Reading a minibinder interface on an NLP/P60 protein

A threonine, flanked by a leucine and an arginine, marks a short loop at this site on the target, an NLP/P60 protein from Eubacteriales. All structures and binding effects described here are computed predictions, and nothing has been measured.

The target sequence is: MITKYDEDKLNSLVENFRYARFRHNGRSLEEGLDCLGFLILVYKEFGIDLPSGDGFDVKSNWYRYDPERYLRGLQSLDGESVPFESLQTLDLVYFAINRGVVTHTGIMINSNEFAHVMLTRGFKISSIHGYWKVKFRGGIRLVT

The 74-residue minibinder starts as: MSALAYRAAVVVEQAMELGNKLTPEQQEKLYGLVNLHNRFAYNDNPSEEDEAKLEQMKQDFMAYMKKQGIELQS

In silico complex, binder last:
């Protein structure tokens, strides 16, 4: 069960990223983040160490050569699968923007919205409904 | 990614920021542009014909959205 303290901590934490910009393989706020790099920094503050991808030099066109790369990383996480209707604060969410290929992730900040870092827009808070519901491929509960 | 592919991504992500305010028809058209963009945005060797096709679909989407009262920037 997510506490008020956890919600306040997450909301305060994500404000540090409001000017974050996208950087392929980016792992620092100052130099930029990709969608995974953002989650790595956020979940670390909750005692969860996400893998930093596979540690390889990953080309920006990775999904042509290894389309399951992101999904494999997500499926290796030690968490419970969460259906759309059960999403809550701190749940990891992932999306298949390209049909059939998981290419994007974010973190729920309440039951309706998630935080993420987009390619051209940087850090954003978006509704999980509408367009993102159509693209939703799964949730993972890492914080218990 | 090429400059043309990046400009298409700018249009796509502006539309995605509208979120649940998009009508089902607007979402369907956005989905078409997203699919075309993803097919060769990260291609190491896109043809000029492929990039012209993406640029045309981007312009068509922007024109459609403008008729809906939504001005997008490339």
């Amino acid at each position: 069960m997510i506490t008020k303290y956890d919600e306040d901590k997450l909301n305060s934490l994500v404000e540090n990223f409001r000017y974050a910009r996208f950087r392929h393989n980016g792992r620092s706020l100052e130099e930029g983040l990709d969608c995974l790099g953002f989650l790595i920094l956020v979940y670390k503050e909750f005692g969860i160490d996400l893998p930093s991808g596979d540690g390889f030099d990953v080309k920006s066109n990775w999904y042509r050569y290894d389309p399951e790369r992101y999904l494999r990383g997500l499926q290796s996480l030690d968490g419970e699968s969460v259906p759309f209707e059960s999403l809550q604060t701190l749940d990891l969410v992932y999306f298949a923007i390209n049909r059939g290929v998981v290419t994007h992730t974010g973190i729920m900040i309440n039951s309706n919205e998630f935080a993420h870092v987009m390619l051209t827009r940087g850090f954003k808070i978006s509704s999980i409904h509408g367009y993102w519901k159509v693209k939703f491929r799964g949730g993972i509960r890492l914080v218990t | 990614m090429s400059a043309l592919a990046y400009r298409a991504a700018v249009v796509v992500e502006q539309a995605m920021e509208l979120g649940n305010k998009l009508t089902p028809e607007q979402q369907e058209k956005l989905y078409g542009l997203v699919n075309l963009h993803n097919r060769f945005a990260y291609n190491d060797n896109p043809s000029e014909e492929d990039e012209a096709k993406l640029e045309q679909m981007k312009q068509d989407f922007m024109a459609y959205m403008k008729k809906q009262g939504i001005e997008l920037q490339s």

The binder's first helix runs past that threonine, T120, while its second reaches from the target's Y131 and K135 across N98 to Y63. Each variant is made from, and compared with, the best design so far, called the working design.

We begin in helix 2 with N38->F. The asparagine rests against target N98 and has a backbone hydrogen bond with Y63. The variant scores above the start and becomes the working design. Phenylalanine keeps both contacts and also lies against Y63, so added aromatic packing probably explains the gain.

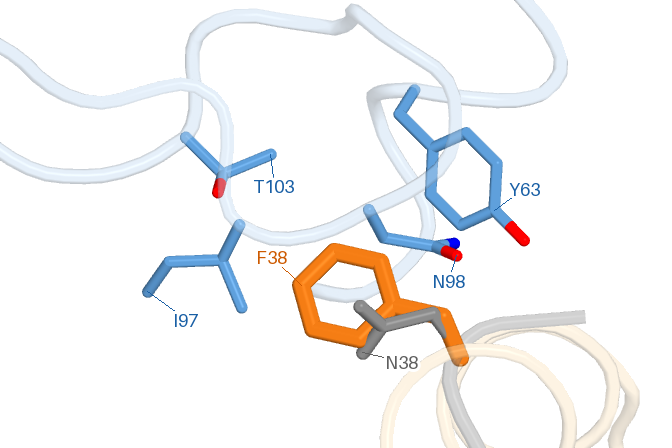
N38->F, with the old side chain in gray, the new one in orange, and target Y63, I97, N98 and T103 in blue. Each close-up shows one of several predicted models, with close polar atoms joined by dashes; a bond that most other predictions lack is treated as absent in the text.

V10->Q and G19->K come together. V10 in helix 1 touches target T120, and G19, in the following loop, grazes H129 and Y131. This variant is expected to be a far weaker binder and is dropped. It cannot be placed reliably on the target. Lysine may crowd the loop, but the two effects cannot be separated.

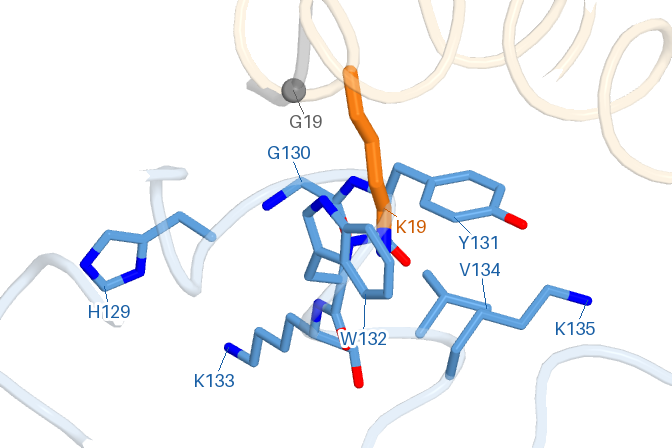
G19->K, overlaid on the earlier pose, near target H129 through K135.

Another pair is M1->F, at the terminal residue touching target L119, and F38->N, which removes the ring from Y63 and N98. The result scores far below the working design, with no dependable pose, and both are discarded. The reversion presumably surrenders the earlier gain, and F1 may add to the damage.

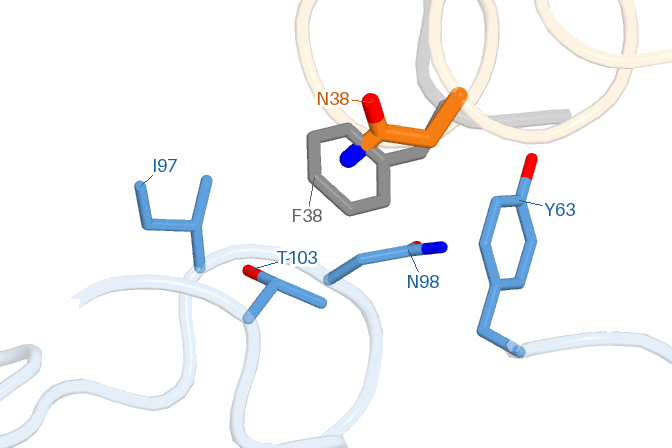
F38->N beside target Y63, I97, N98 and T103.

Y42->G strips helix 2 of a ring that lies against target S60, N61 and Y63. The variant is expected to be a stronger binder and is kept. G42 makes a backbone hydrogen bond with N61, binder R39 gains one with R64, and binder L22 and N35 now reach Y131 and R99, respectively. Losing the bulk may let the binder settle closer.

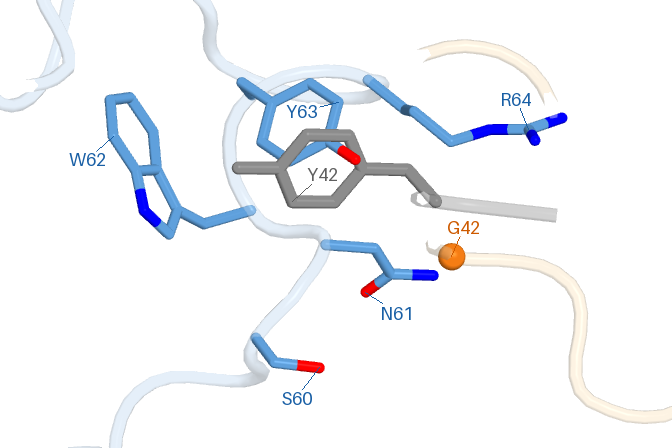
Y42->G beside target S60 through R64.

Next, V10->S shrinks the side chain on target T120, while Q27->I replaces a helix 2 glutamine that only brushes Y131 and V134. The pair scores above the working design, and both carry forward. Serine still touches T120, isoleucine sits against Y131, and backbone hydrogen bonds shift elsewhere, including a new one between binder M16 and target W132. Hydrophobic contact with Y131 is a plausible benefit, though neither mutation is tested alone.

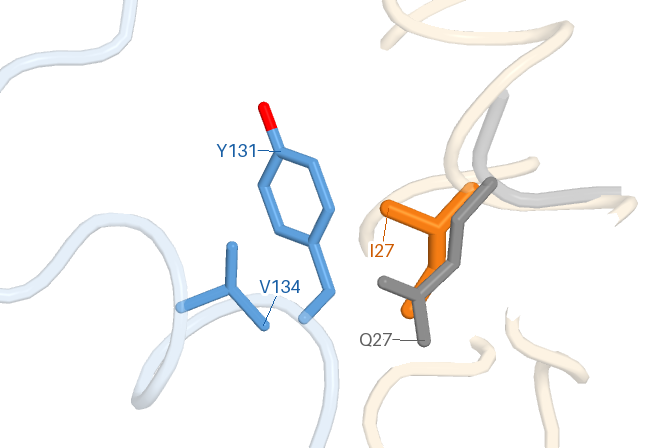
Q27->I beside target Y131 and V134.

E13->Y alters a helix 1 glutamate that nestles against target M118 through R121, hydrogen bonding to the backbone of L119, T120 and R121 and to the T120 hydroxyl. A much weaker binder is expected, so E13 stays. No trustworthy pose emerges, probably because a phenol cannot gather the loop's hydrogen bond donors as a carboxylate does.

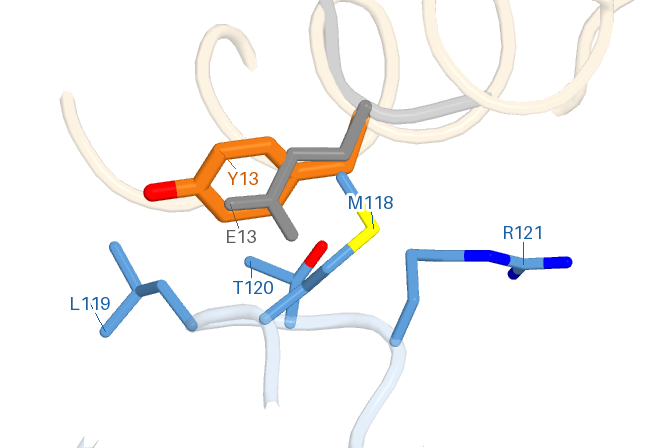
E13->Y, overlaid on the earlier pose, with target M118 through R121.

F38->W enlarges the ring that now touches target Y63, I97 and N98. It scores far below the working design and is set aside. Tryptophan reaches V101 and T103 but leaves I97, and binder N35, G42 and D44 lose contacts with R99, R64 and N61, respectively. The indole seems to push this stretch out of place.

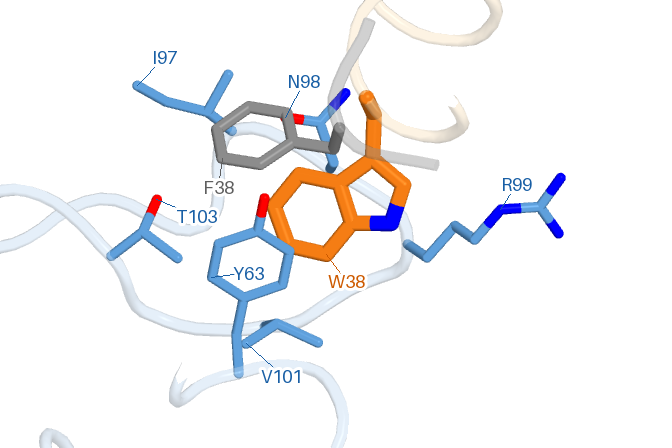
F38->W among target Y63, I97, N98, R99, V101 and T103.

E17->D shortens a helix 1 acid that forms salt bridges with target R121 and K124. The score is about level, and E17 remains. Aspartate keeps both bridges, so either length apparently serves, although binder M16 and G19 lose backbone hydrogen bonds with W132 and Y131.

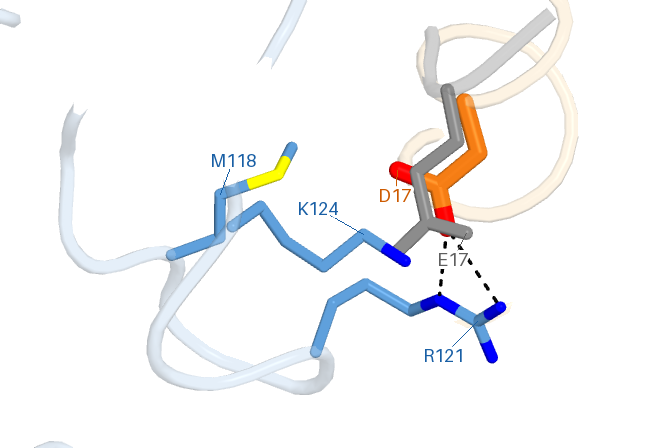
E17->D with target M118, R121 and K124.

S10->F puts a ring where serine touches target T120. This is expected to be a weaker binder, and serine is retained. Phenylalanine adds contact with R121, but far away binder D44 loses its hydrogen bond to N61, and the bond with target R64 passes from G42 to R39. Bulk here may tilt the binder.

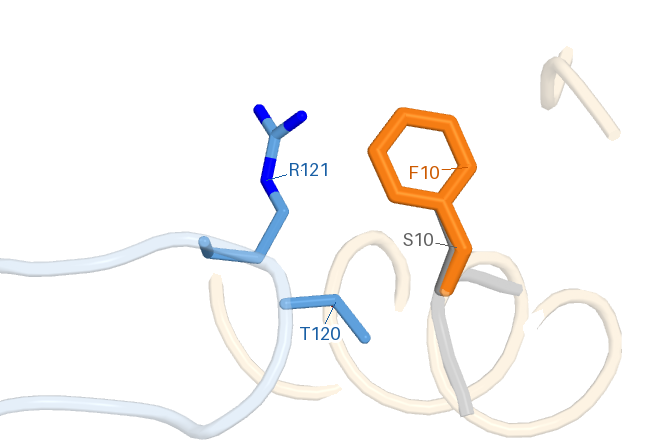
S10->F beside target T120 and R121.

E13->V trades the glutamate bonded to the target's T120 loop for a small hydrophobic residue. The variant falls far below the working design and is dropped. Its placement is uncertain, which fits a side chain unable to accept the loop's hydrogen bonds.

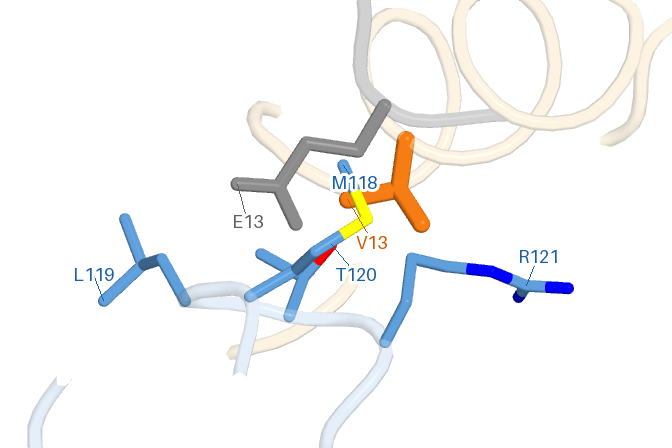
E13->V, overlaid on the earlier pose, with target M118 through R121.

N35->D puts a charge on a helix 2 residue that leans against target R99. The variant is expected to be a far weaker binder, so N35 stays. Aspartate keeps the contact and even forms a salt bridge with R99, leaving the loss unexplained by the contacts.

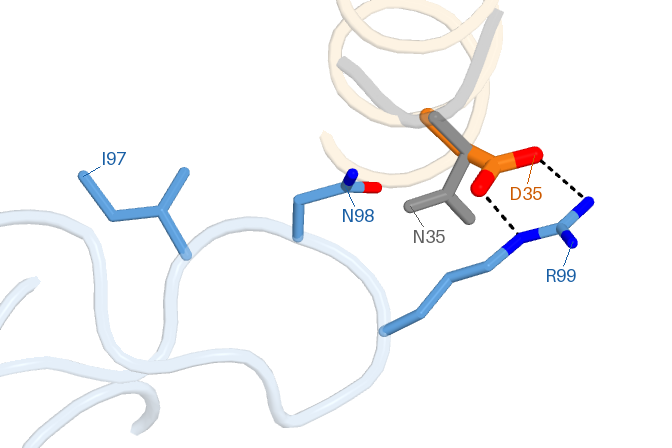
N35->D beside target I97, N98 and R99.

One turn along, R39->D reverses a positive charge lying close to the same target arginine. It scores above the working design and is adopted. D39 forms a salt bridge with R99, and turning repulsion into attraction is the likely benefit.

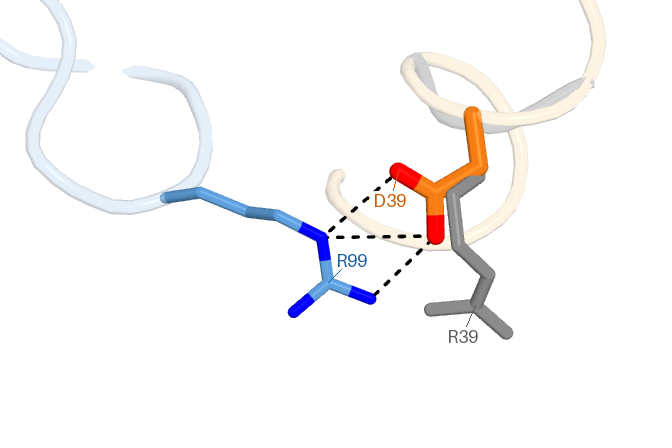
R39->D beside target R99.

E13->W brings an indole to the position where glutamate bonds with the backbone of target L119, T120 and R121. The score is far below that of the working design, which stands. There is no reliable pose, and the missing carboxylate is again the simplest explanation.

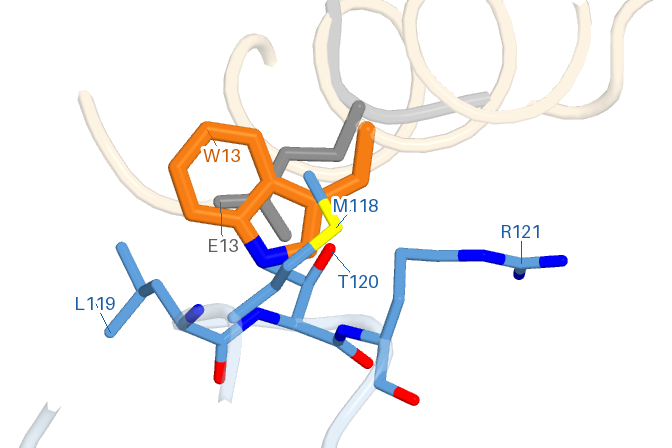
E13->W, overlaid on the earlier pose, with target M118 through R121.

E13->T offers the same target loop a hydroxyl in place of the acid. A much weaker binder is expected, and the mutation is discarded. The complex is again poorly defined. Polarity alone seems insufficient, since threonine has neither glutamate's reach nor its charge.

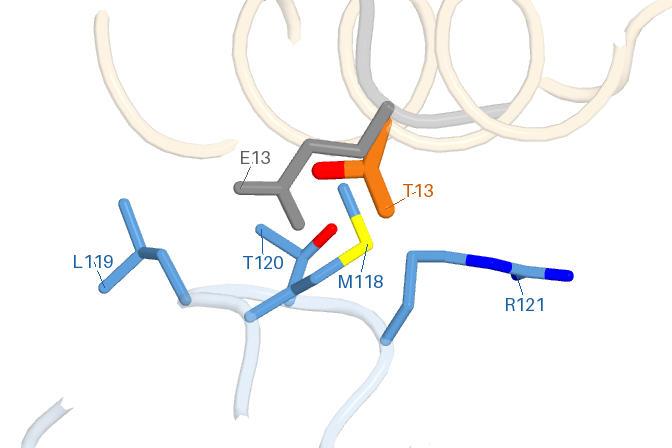
E13->T, overlaid on the earlier pose, with target M118 through R121.

V34->S changes a helix 2 valine lying against target I97 and N98. This variant scores above the working design and replaces it. Serine makes side-chain and backbone hydrogen bonds with N98. Binder N35 also bonds to N98, giving up a bond to the R99 backbone, while F38 loses touch with T103. The target's amide apparently prefers polar partners here.

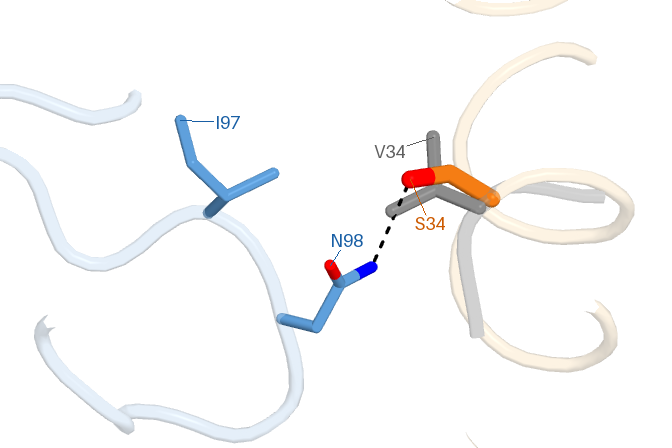
V34->S beside target I97 and N98.

Y31->D substitutes an acid for the helix 2 ring resting on target K135. The variant is expected to be a stronger binder and carries forward. D31 forms a salt bridge with K135, and binder M16 gains contact with I97. A complementary charge probably suits the lysine better than a ring does.

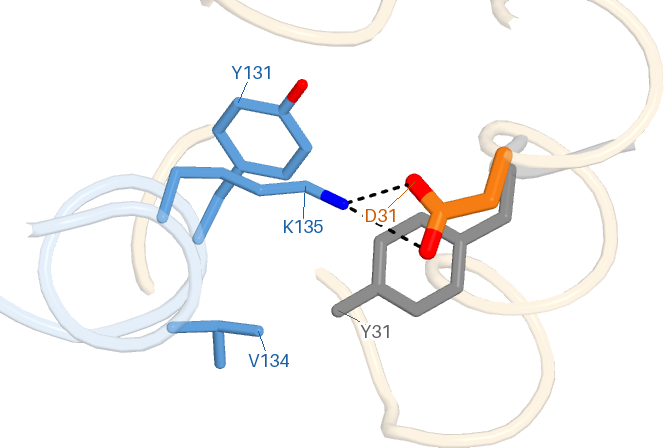
Y31->D near target Y131, V134 and K135.

E17->H removes the acid paired with target R121 and K124. Predicted binding is essentially unchanged, and the working design keeps glutamate. Histidine touches R121 but forms neither salt bridge, and binder Q14 and F38 lose contact with R121 and R99, respectively. Those bridges seem to contribute little, perhaps because water competes for them.

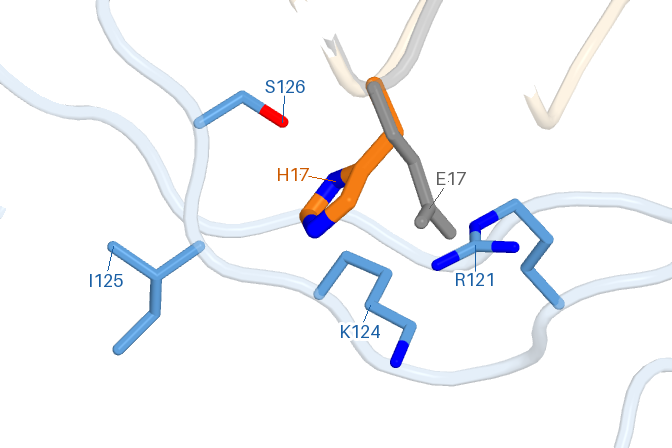
E17->H with target R121, K124, I125 and S126.

E13->L and F38->V together replace the glutamate on the target's T120 loop and the ring against Y63, N98, R99 and V101. The variant scores far below the working design, and neither is kept. Leucine fits against the loop without hydrogen bonding, valine no longer reaches R99 or V101, and binder S10, Q14 and D44 also lose contacts. Both mutations may cost something, though the other substitutions at 13 suggest that losing glutamate could suffice.

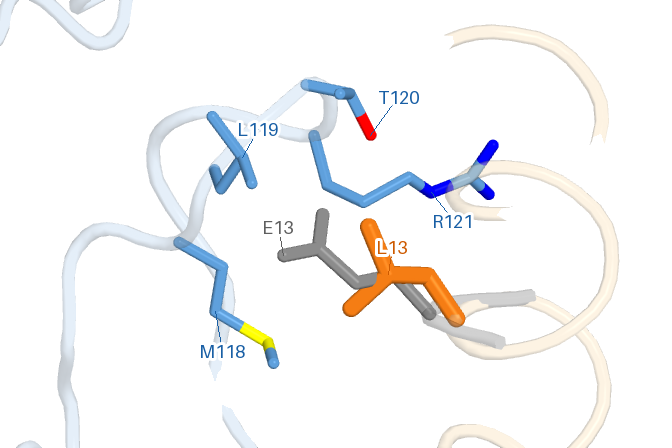
E13->L beside target M118 through R121.

Y6->H puts a smaller ring where helix 1 meets target T120. It scores about the same, so Y6 stays. Histidine preserves the contact, suggesting that either ring will do.

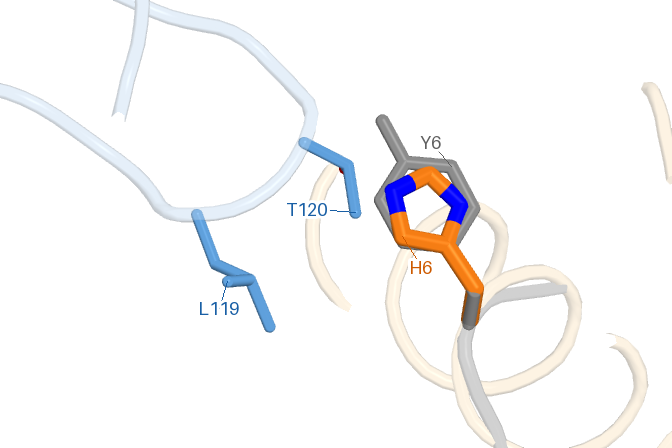
Y6->H beside target L119 and T120.

The best design overall carries V10->S, Q27->I, Y31->D, V34->S, N38->F, R39->D and Y42->G. Its interface is confidently modelled, and it is expected to be a far stronger binder than the start.

Its sequence is: MSALAYRAASVVEQAMELGNKLTPEQIEKLDGLSNLHFDFAGNDNPSEEDEAKLEQMKQDFMAYMKKQGIELQS

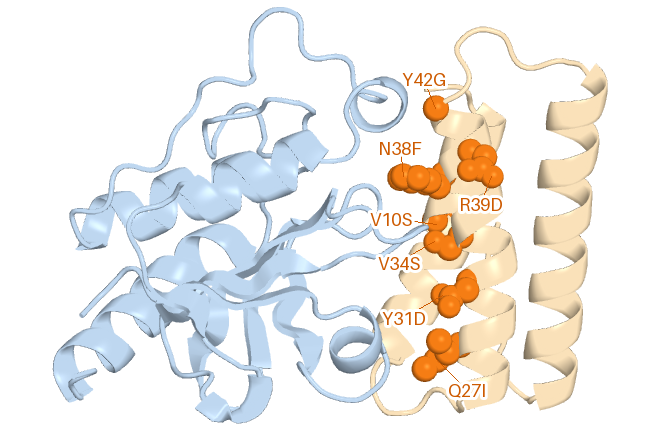
The final complex, with the target in pale blue, the binder in pale orange, and side chains that differ from the start as orange spheres.

Above all, the predictions favor glutamate at binder position 13, hydrogen bonded to the target's T120 loop, and phenylalanine at 38, against Y63 and N98. Along helix 2 they favor aspartates at 31 and 39, facing target K135 and R99, serine at 34 to bond with N98, and glycine at 42 beside N61. A small residue at 10 and a hydrophobic one at 27 are supported as a pair, while positions 6 and 17 tolerate the substitutions tried.

The same predictions argue against replacing E13, against large rings at 10 or 42, and against tryptophan at 38 or a positive charge at 39. They also disfavor aspartate at 35, so an acid aimed at target R99 is best placed at 39.